The binder covers a mostly helical surface on a TolC family protein from an unclassified Sphingobacterium, possibly a single domain of the full protein. Exposed aliphatic and aromatic side chains run along this surface, interrupted by a few charged and polar ones. The binder, a 91-residue minibinder, lays two helices against it.

Target sequence: MNLLLSKNTVNYTTGNQKLKVGEQQLKVAENNLSMAVKQYQAGLIDVTELLAAENDWYKVNLGYFNNVLQQRTAAVELLHTSGKLLQTIHE

Starting binder: KKKKKKKKKKKDKDKDKDKDKKKLKEKIFKSLEKLRKKLYKAVKKALKKLDKNGDDDDDTIDPVRNEVDDEQKSFEKKLKKLQDALDKIDK

Predicted structure:
């Protein structure tokens, strides 16, 4: 079994799992921020609490984007490894 | 007479201070909304570029990463300024 192909397959599969979890985490953070905006507008929280919620949303949103970049890199590496293996077999 | 005028002037100064604090908190709220929309738009645009180019190469991924990194740095700088301004109001 090709160790590089196995490693790249695990990295790709793990990246897809991180994206699935990250999408749910992003939805939660977006809902929490939307609620904080409404609470601020209703006078239930101060702008300090809204700023904290925006920072939390920012961290989750940027984390999700970084997970997408990581998954796309893993996909490129997997395709390159698979393509080299197919070339070797056909030659 | 003189003292009556001084007391009225002090009351007007306190009212103006409260108005200035409320106005600054409202500016912070609107600035947070603009920052959120700008980062969200930049990330969504970057994700769309990755999906359109699909497959493949460092020539696509690196420019997209750099665009979001620039927006991230701008967001963090502006958020810190808003936090610093808010801290001055509360102290």
């Amino acid at each position: 079994m090709n160790l590089l192909l196995s490693k790249n397959t695990v990295n790709y599969t793990t990246g897809n799992q991180k994206l699935k979890v990250g999408e749910q985490q992003l939805k939660v953070a977006e809902n929490n921020l939307s609620m904080a905006v409404k609470q601020y507008q209703a006078g239930l929280i101060d702008v300090t609490e809204l700023l904290a919620a925006e920072n939390d949303w920012y961290k989750v949103n940027l984390g999700y984007f970084n997970n997408v970049l990581q998954q796309r890199t893993a996909a490129v590496e997997l395709l390159h490894t698979s393509g080299k293996l197919l070339q070797t077999i056909h030659e | 007479k003189k003292k009556k005028k001084k007391k009225k002037k002090k009351k007007d100064k306190d009212k103006d201070k409260d108005k200035d604090k409320k106005k600054l908190k409202e500016k912070i709220f609107k600035s947070l909304e603009k920052l959120r929309k700008k980062l969200y738009k930049a990330v969504k645009k970057a994700l769309k570029k990755l999906d359109k180019n699909g497959d493949d190469d460092d020539d696509t991924i690196d420019p997209v990463r750099n665009e979001v990194d620039d927006e991230q740095k701008s967001f963090e700088k502006k958020l810190k300024k808003l936090q610093d301004a808010l801290d001055k109001i509360d102290k």

The structures are all computed, and each effect on binding is a judgment drawn from a predicted interface, not a measurement.

In the starting model, binder Phe29 nestles among target Val37, Tyr40, Gln41 and Leu50. Binder Lys25 and Arg36 form salt bridges with target Asp46 and Glu54, respectively, and both binder helices reach target Tyr58 and Phe65. Each variant is made from, and compared with, the best design so far.

## Variant 1: L47Y + G54T

With L47Y + G54T, computed binding goes up. Binder Leu47, in the first helix, lies against target Phe65 and Val68, and tyrosine keeps both partners while offering them a broad ring. In the binder's loop, Gly54 only grazes target Arg72, and the threonine makes no lasting contact. Binder Val43 also slips off target Phe65. Better aromatic packing is a plausible explanation, but neither mutation is tested alone. Both are carried forward.

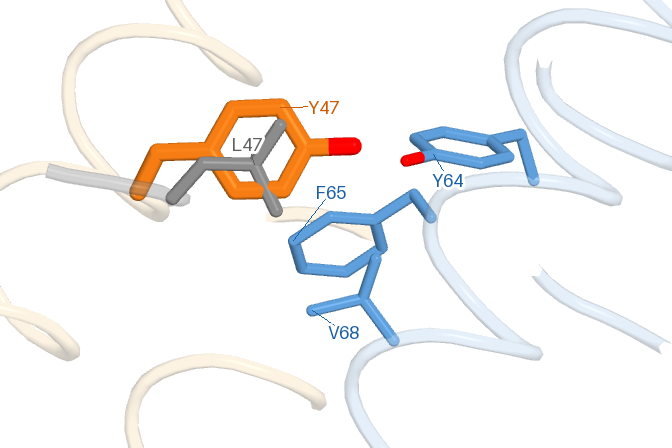
L47Y with the old side chain in gray, the new one in orange, and target Tyr64, Phe65 and Val68 in blue. Here and below, any dashes link polar atoms that lie close in one sampled model; the description keeps to bonds found in a majority of the models.

## Variant 2: F75Y

F75Y is predicted to bind better. Binder Phe75, in the second helix, rests against target Tyr58. Tyrosine preserves that contact, and its hydroxyl adds a hydrogen bond to target Glu54. Elsewhere, binder Asp90 gains a hydrogen bond to target Thr48 while approaching the like-charged Asp46, and binder Leu79 loses touch with target Asn55. The gain probably comes from placing a donor beside a carboxylate without sacrificing the ring. Tyr75 is kept.

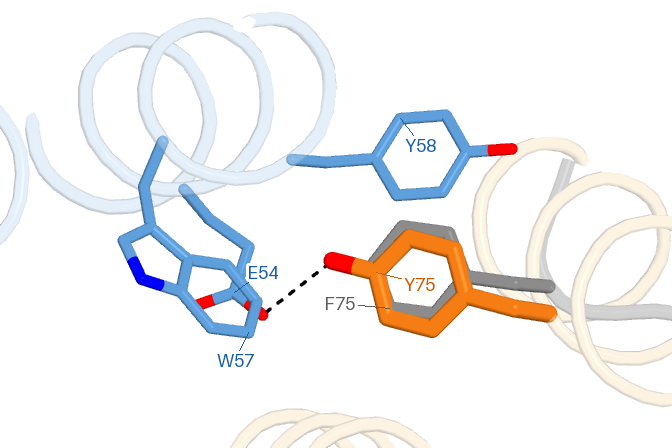
F75Y beside target Glu54, Trp57 and Tyr58.

## Variant 3: L39Y + V43L

L39Y + V43L is expected to enhance affinity. The two positions are a turn apart in the binder's first helix. Tyr39 meets the same target residues as the leucine did, Trp57 and Tyr58, now ring against ring. Val43 scarcely reaches target Asn61 and Phe65, whereas the longer leucine settles against both. The pair seems to fill this aromatic stretch more completely, though their separate shares are unknown. This becomes the best design so far.

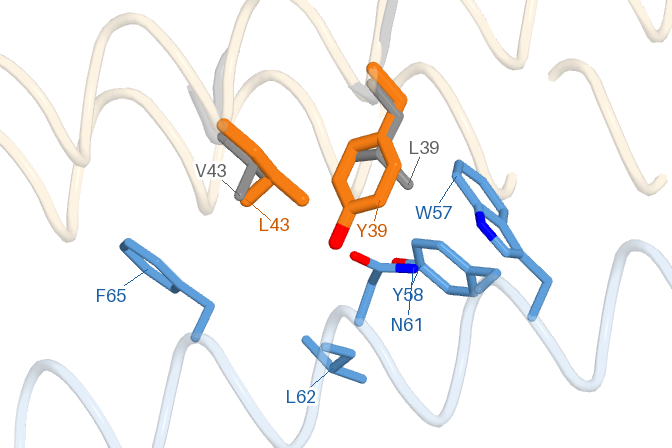
L39Y + V43L with target Trp57, Tyr58, Asn61, Leu62 and Phe65.

## Variant 4: D14P

D14P is predicted to be neutral. Position 14 lies early in the binder's first helix, and neither aspartate nor proline engages the target there. Proline usually disturbs a helix, but any disturbance may be too far from the interface to matter. It is not retained.

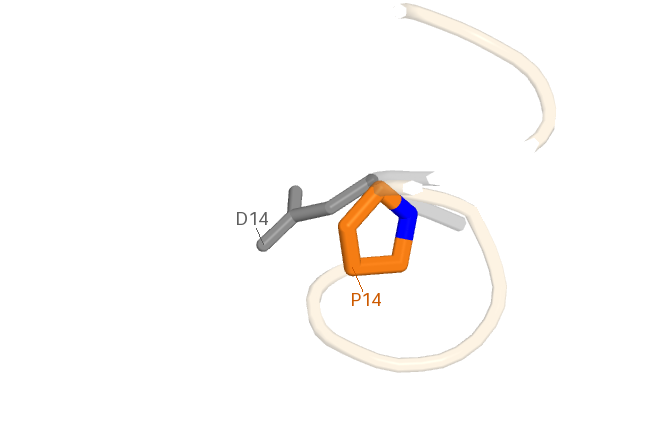
D14P, with no target residue near enough to draw.

## Variant 5: E26D

Computed binding holds about level with E26D. Binder Glu26, in the first helix, hydrogen bonds to target Tyr40. The shorter aspartate still does so and adds a hydrogen bond involving the backbone, while binder Asp58 moves against target Val76. Either acid apparently serves here, and Glu26 stays.

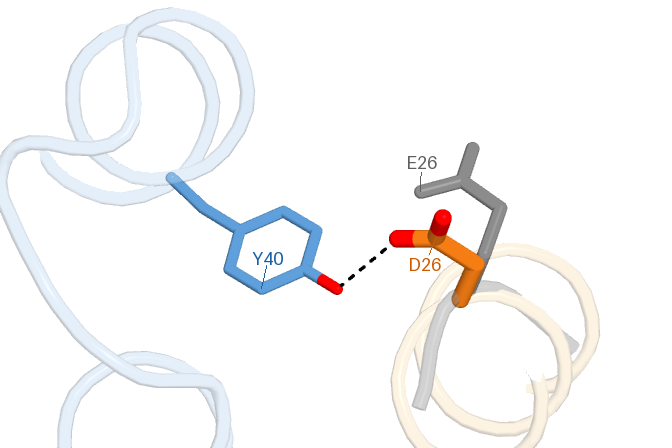
E26D next to target Tyr40.

## Variant 6: L79H + L86A

L79H + L86A leaves predicted binding essentially unchanged. In the binder's second helix, His79 keeps the leucine's contact with target Asn55 and also reaches target Leu51, hydrogen bonding to its backbone. Ala86 gives up most of the leucine's hold on target Val47, Thr48 and Leu51. Binder Gln83 picks up target Leu51, while binder Lys25 packs less against target Asp46 and binder Glu26 loses its bond to target Tyr40. Gains and losses may cancel, or both may be small. Neither mutation is kept.

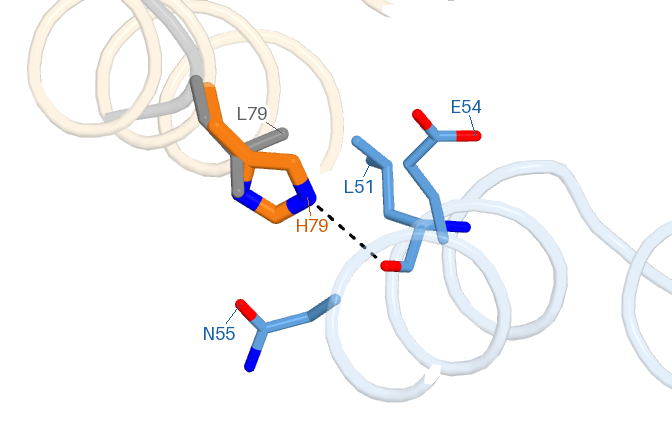
L79H with target Leu51, Glu54 and Asn55.

## Variant 7: K25V + L79H

With K25V + L79H, computed binding goes down sharply. Binder Lys25, in the first helix, lies along target Asp46 and Val47 and pairs its charge with the aspartate. Valine touches target Tyr40 and Val47 but cannot form that salt bridge. His79 makes the same contacts as in variant 6, plus a hydrogen bond to target Glu54. Binder Glu26 and Ile28 let go of target Tyr40 and Val47, respectively, and binder Asp90 moves away from target Asp46.

Since histidine was tolerated in variant 6, the missing salt bridge is the likelier cause, although K25V is never tested alone. Both mutations are dropped.

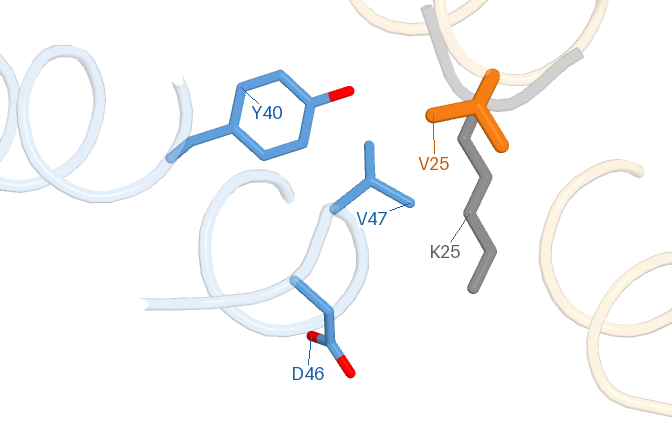
K25V with target Tyr40, Asp46 and Val47.

## Variant 8: N66D + L79H

N66D + L79H is predicted to bind about as well as the best design so far. Position 66, in the binder's second helix, stays clear of the target as either residue. His79 again adds target Leu51 and its backbone to the Asn55 contact. Binder Gln72 gains a backbone hydrogen bond with target Tyr58, and binder Leu50 loses its packing against target Arg72. The histidine again appears tolerated, but neither mutation is adopted.

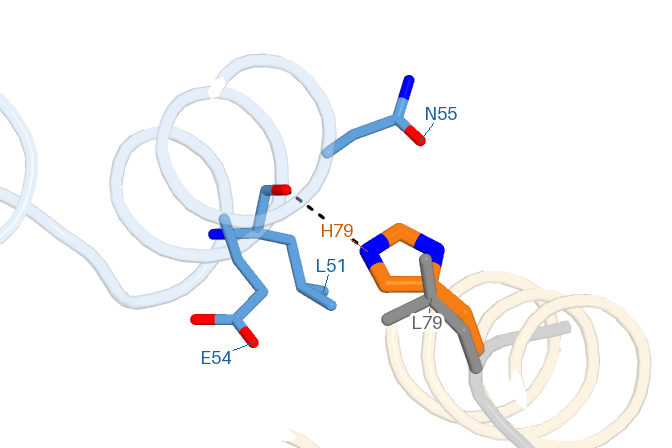
L79H near target Leu51, Glu54 and Asn55.

## Variant 9: D57K

D57K has no appreciable effect on computed binding. Binder Asp57, at the start of the second helix, only brushes target Arg72 and Val76, and lysine has no persistent partner. Binder Asp56 and Asp58 come to rest on target Leu79 and Val76, respectively. Tolerance of a charge reversal suggests that this position contributes little. Asp57 remains.

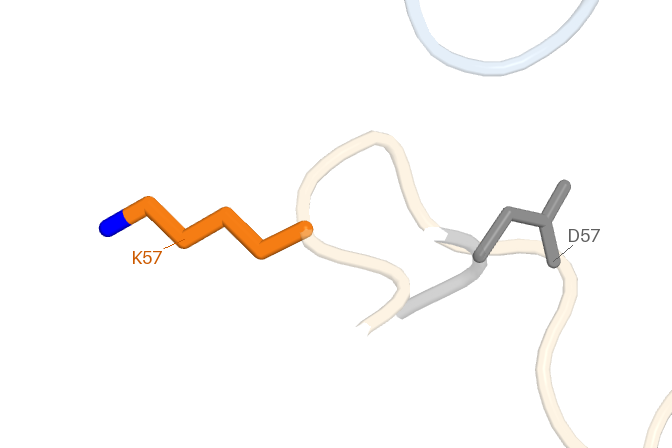
D57K, with the old binder laid onto the new pose and no target residue close enough to show.

## Variant 10: L32M

The prediction for L32M is neutral. Binder Leu32, in the first helix, fits against target Leu50, Leu51 and Glu54, and methionine, similarly nonpolar but more flexible, meets the same residues. Binder Leu79 gains target Leu51, while binder Ile28 and Leu50 lose packing with target Val47 and Arg72, respectively. It looks like an even exchange, and Leu32 stays.

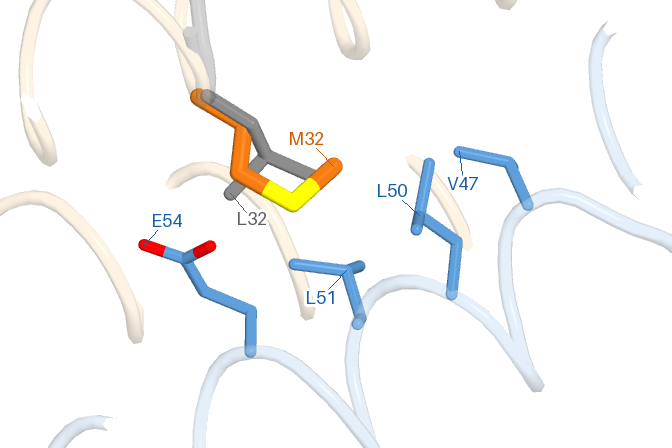
L32M among target Val47, Leu50, Leu51 and Glu54.

## Variant 11: K13D + D56G

K13D + D56G is expected to leave affinity much as it is. Position 13, in the binder's first helix, is off the interface with either charge. In the loop, Asp56 has no regular partner, whereas glycine makes a backbone hydrogen bond with target His80, perhaps helped by its flexibility. Binder Asp58 gains target Val76, and binder Leu50 loses packing with target Arg72. These peripheral shifts seem to matter little, and neither mutation is carried forward.

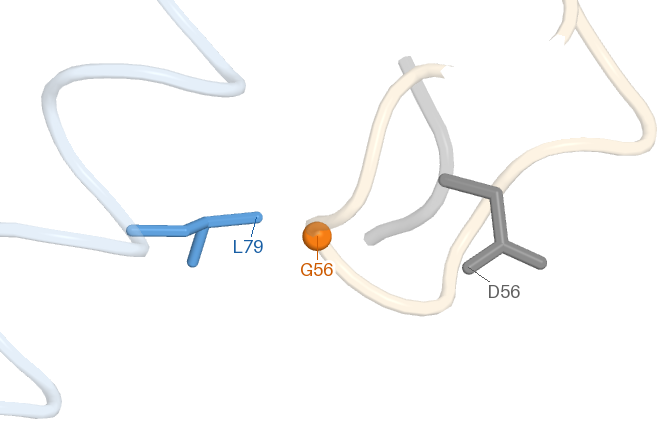
D56G near target Leu79, with the old binder laid onto the new pose.

## Variant 12: L86E

Computed binding stays about the same with L86E. Near the end of the binder's second helix, Leu86 covers target Val47, Thr48 and Leu51. Glutamate gives up Val47, stays against the others and hydrogen bonds to Thr48. Binder Lys25 and Leu50 lose packing with target Asp46 and Arg72, respectively, and binder Glu26 loses its bond to target Tyr40. With alanine also tolerated in variant 6, position 86 seems undemanding. The leucine is retained.

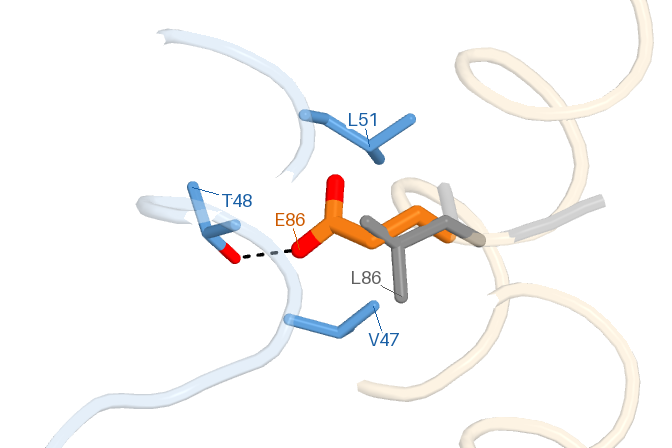
L86E with target Val47, Thr48 and Leu51.

## Variant 13: L79F

L79F is predicted to bind neither better nor worse. Binder Leu79 touches target Asn55, and the larger phenylalanine spreads onto target Leu51 and Glu54 as well. As with histidine, the wider footprint brings no computed benefit, which the contacts alone do not explain. Leu79 stays.

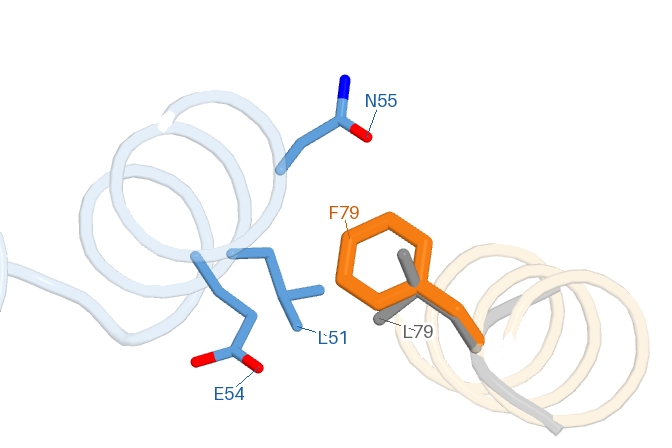
L79F against target Leu51, Glu54 and Asn55.

## Variant 14: Y40F

Y40F makes little difference to predicted affinity. The binder's Tyr40, in the first helix, only skims target Glu30 and Trp57, while phenylalanine lies more fully against Trp57. The hydroxyl appears dispensable here, but removing it offers no clear advantage, so the tyrosine remains.

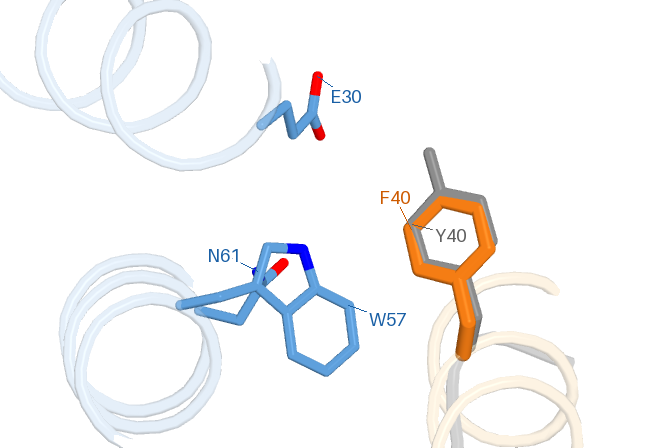
Y40F with target Glu30, Trp57 and Asn61.

## Variant 15: L32A + D58Y

L32A + D58Y comes out neutral in computed binding. Binder Ala32 loses target Leu50 and hardly reaches Leu51 and Glu54. In the binder's second helix, Tyr58 turns the aspartate's glancing contact with target Val76 into proper packing and hydrogen bonds to target Glu77. Binder Ile28 takes over from binder Leu86 in contacting target Leu51. The tyrosine may compensate for the smaller alanine, so this does not show that Leu32 is expendable. Neither mutation is kept.

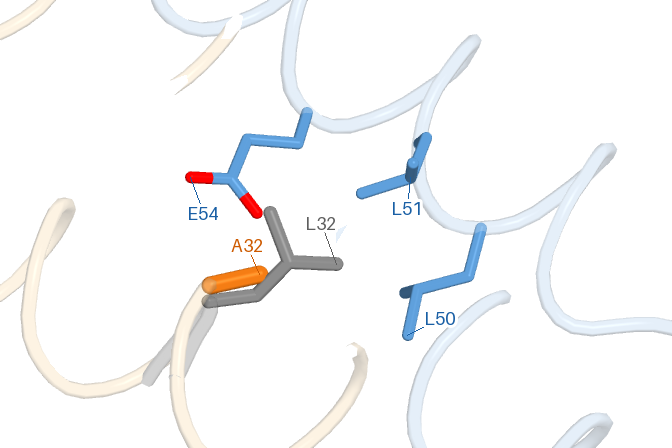
L32A facing target Leu50, Leu51 and Glu54.

## Variant 16: I28E + V68S

I28E + V68S is predicted to be strongly deleterious. Before mutation, binder Ile28 in the first helix rests on target Val47, and binder Val68 in the second rests on target Phe65. The variant cannot be placed reliably on the target, so its new contacts are unknown. Polar side chains probably suit these hydrophobic partners poorly, and they might also loosen the binder's own fold. The blame cannot be divided, and both mutations are discarded.

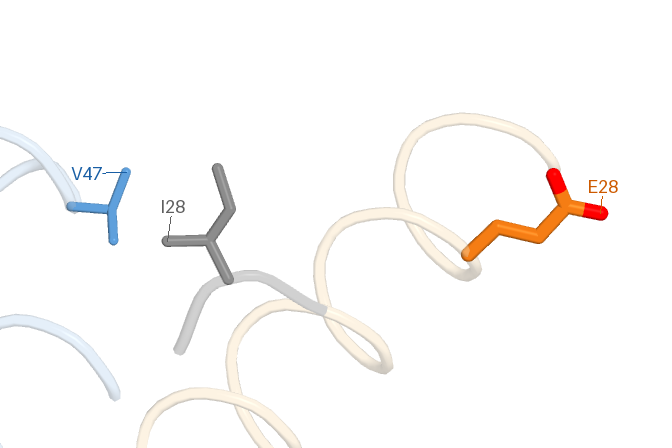
I28E near target Val47, with the variant laid onto the earlier design's pose.

## What the target wants

The best design overall is variant 3, which carries L39Y + V43L + L47Y + G54T + F75Y. It is predicted to bind far better than the starting binder, and its interface is modelled with confidence.

Final binder: KKKKKKKKKKKDKDKDKDKDKKKLKEKIFKSLEKLRKKYYKALKKAYKKLDKNTDDDDDTIDPVRNEVDDEQKSYEKKLKKLQDALDKIDK

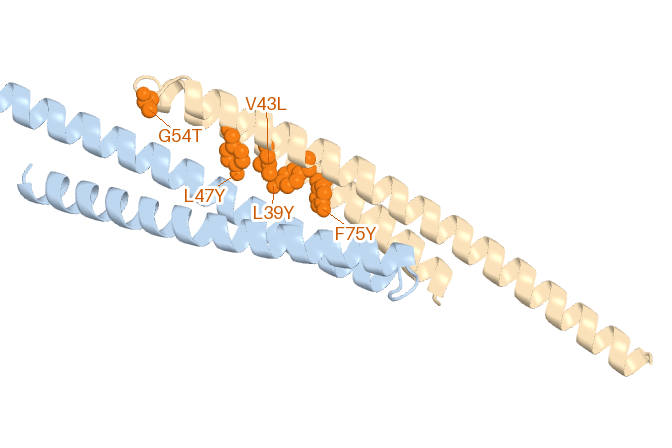
The whole final complex, with the target pale blue, the binder pale orange and the side chains that differ from the start as orange spheres.

The predictions favor large side chains along the target's aromatic stretch: binder Tyr39 against Trp57 and Tyr58, Leu43 against Asn61 and Phe65, and Tyr47 against Tyr64, Phe65 and Val68. These arrived in paired mutations, so the clearest single preference is tyrosine at binder position 75, which touches target Tyr58 and hydrogen bonds to target Glu54.

Around these, the favored design keeps nonpolar binder residues at 28 and 32 over target Val47, Leu50 and Leu51, and at 64 and 68 over target Phe65. It also keeps positive charges at binder 25 and 36, opposite target Asp46 and Glu54. Binder Phe29 and Arg36 are well engaged but never varied, so their importance is inferred from structure alone.

Binder positions 79 and 86 accept varied chemistry, and extra contacts there or around the loop bring no predicted gain. The changes to avoid are those seen in the large predicted losses, each as part of a pair: removing the charge at binder 25, and making binder 28 and 68 polar.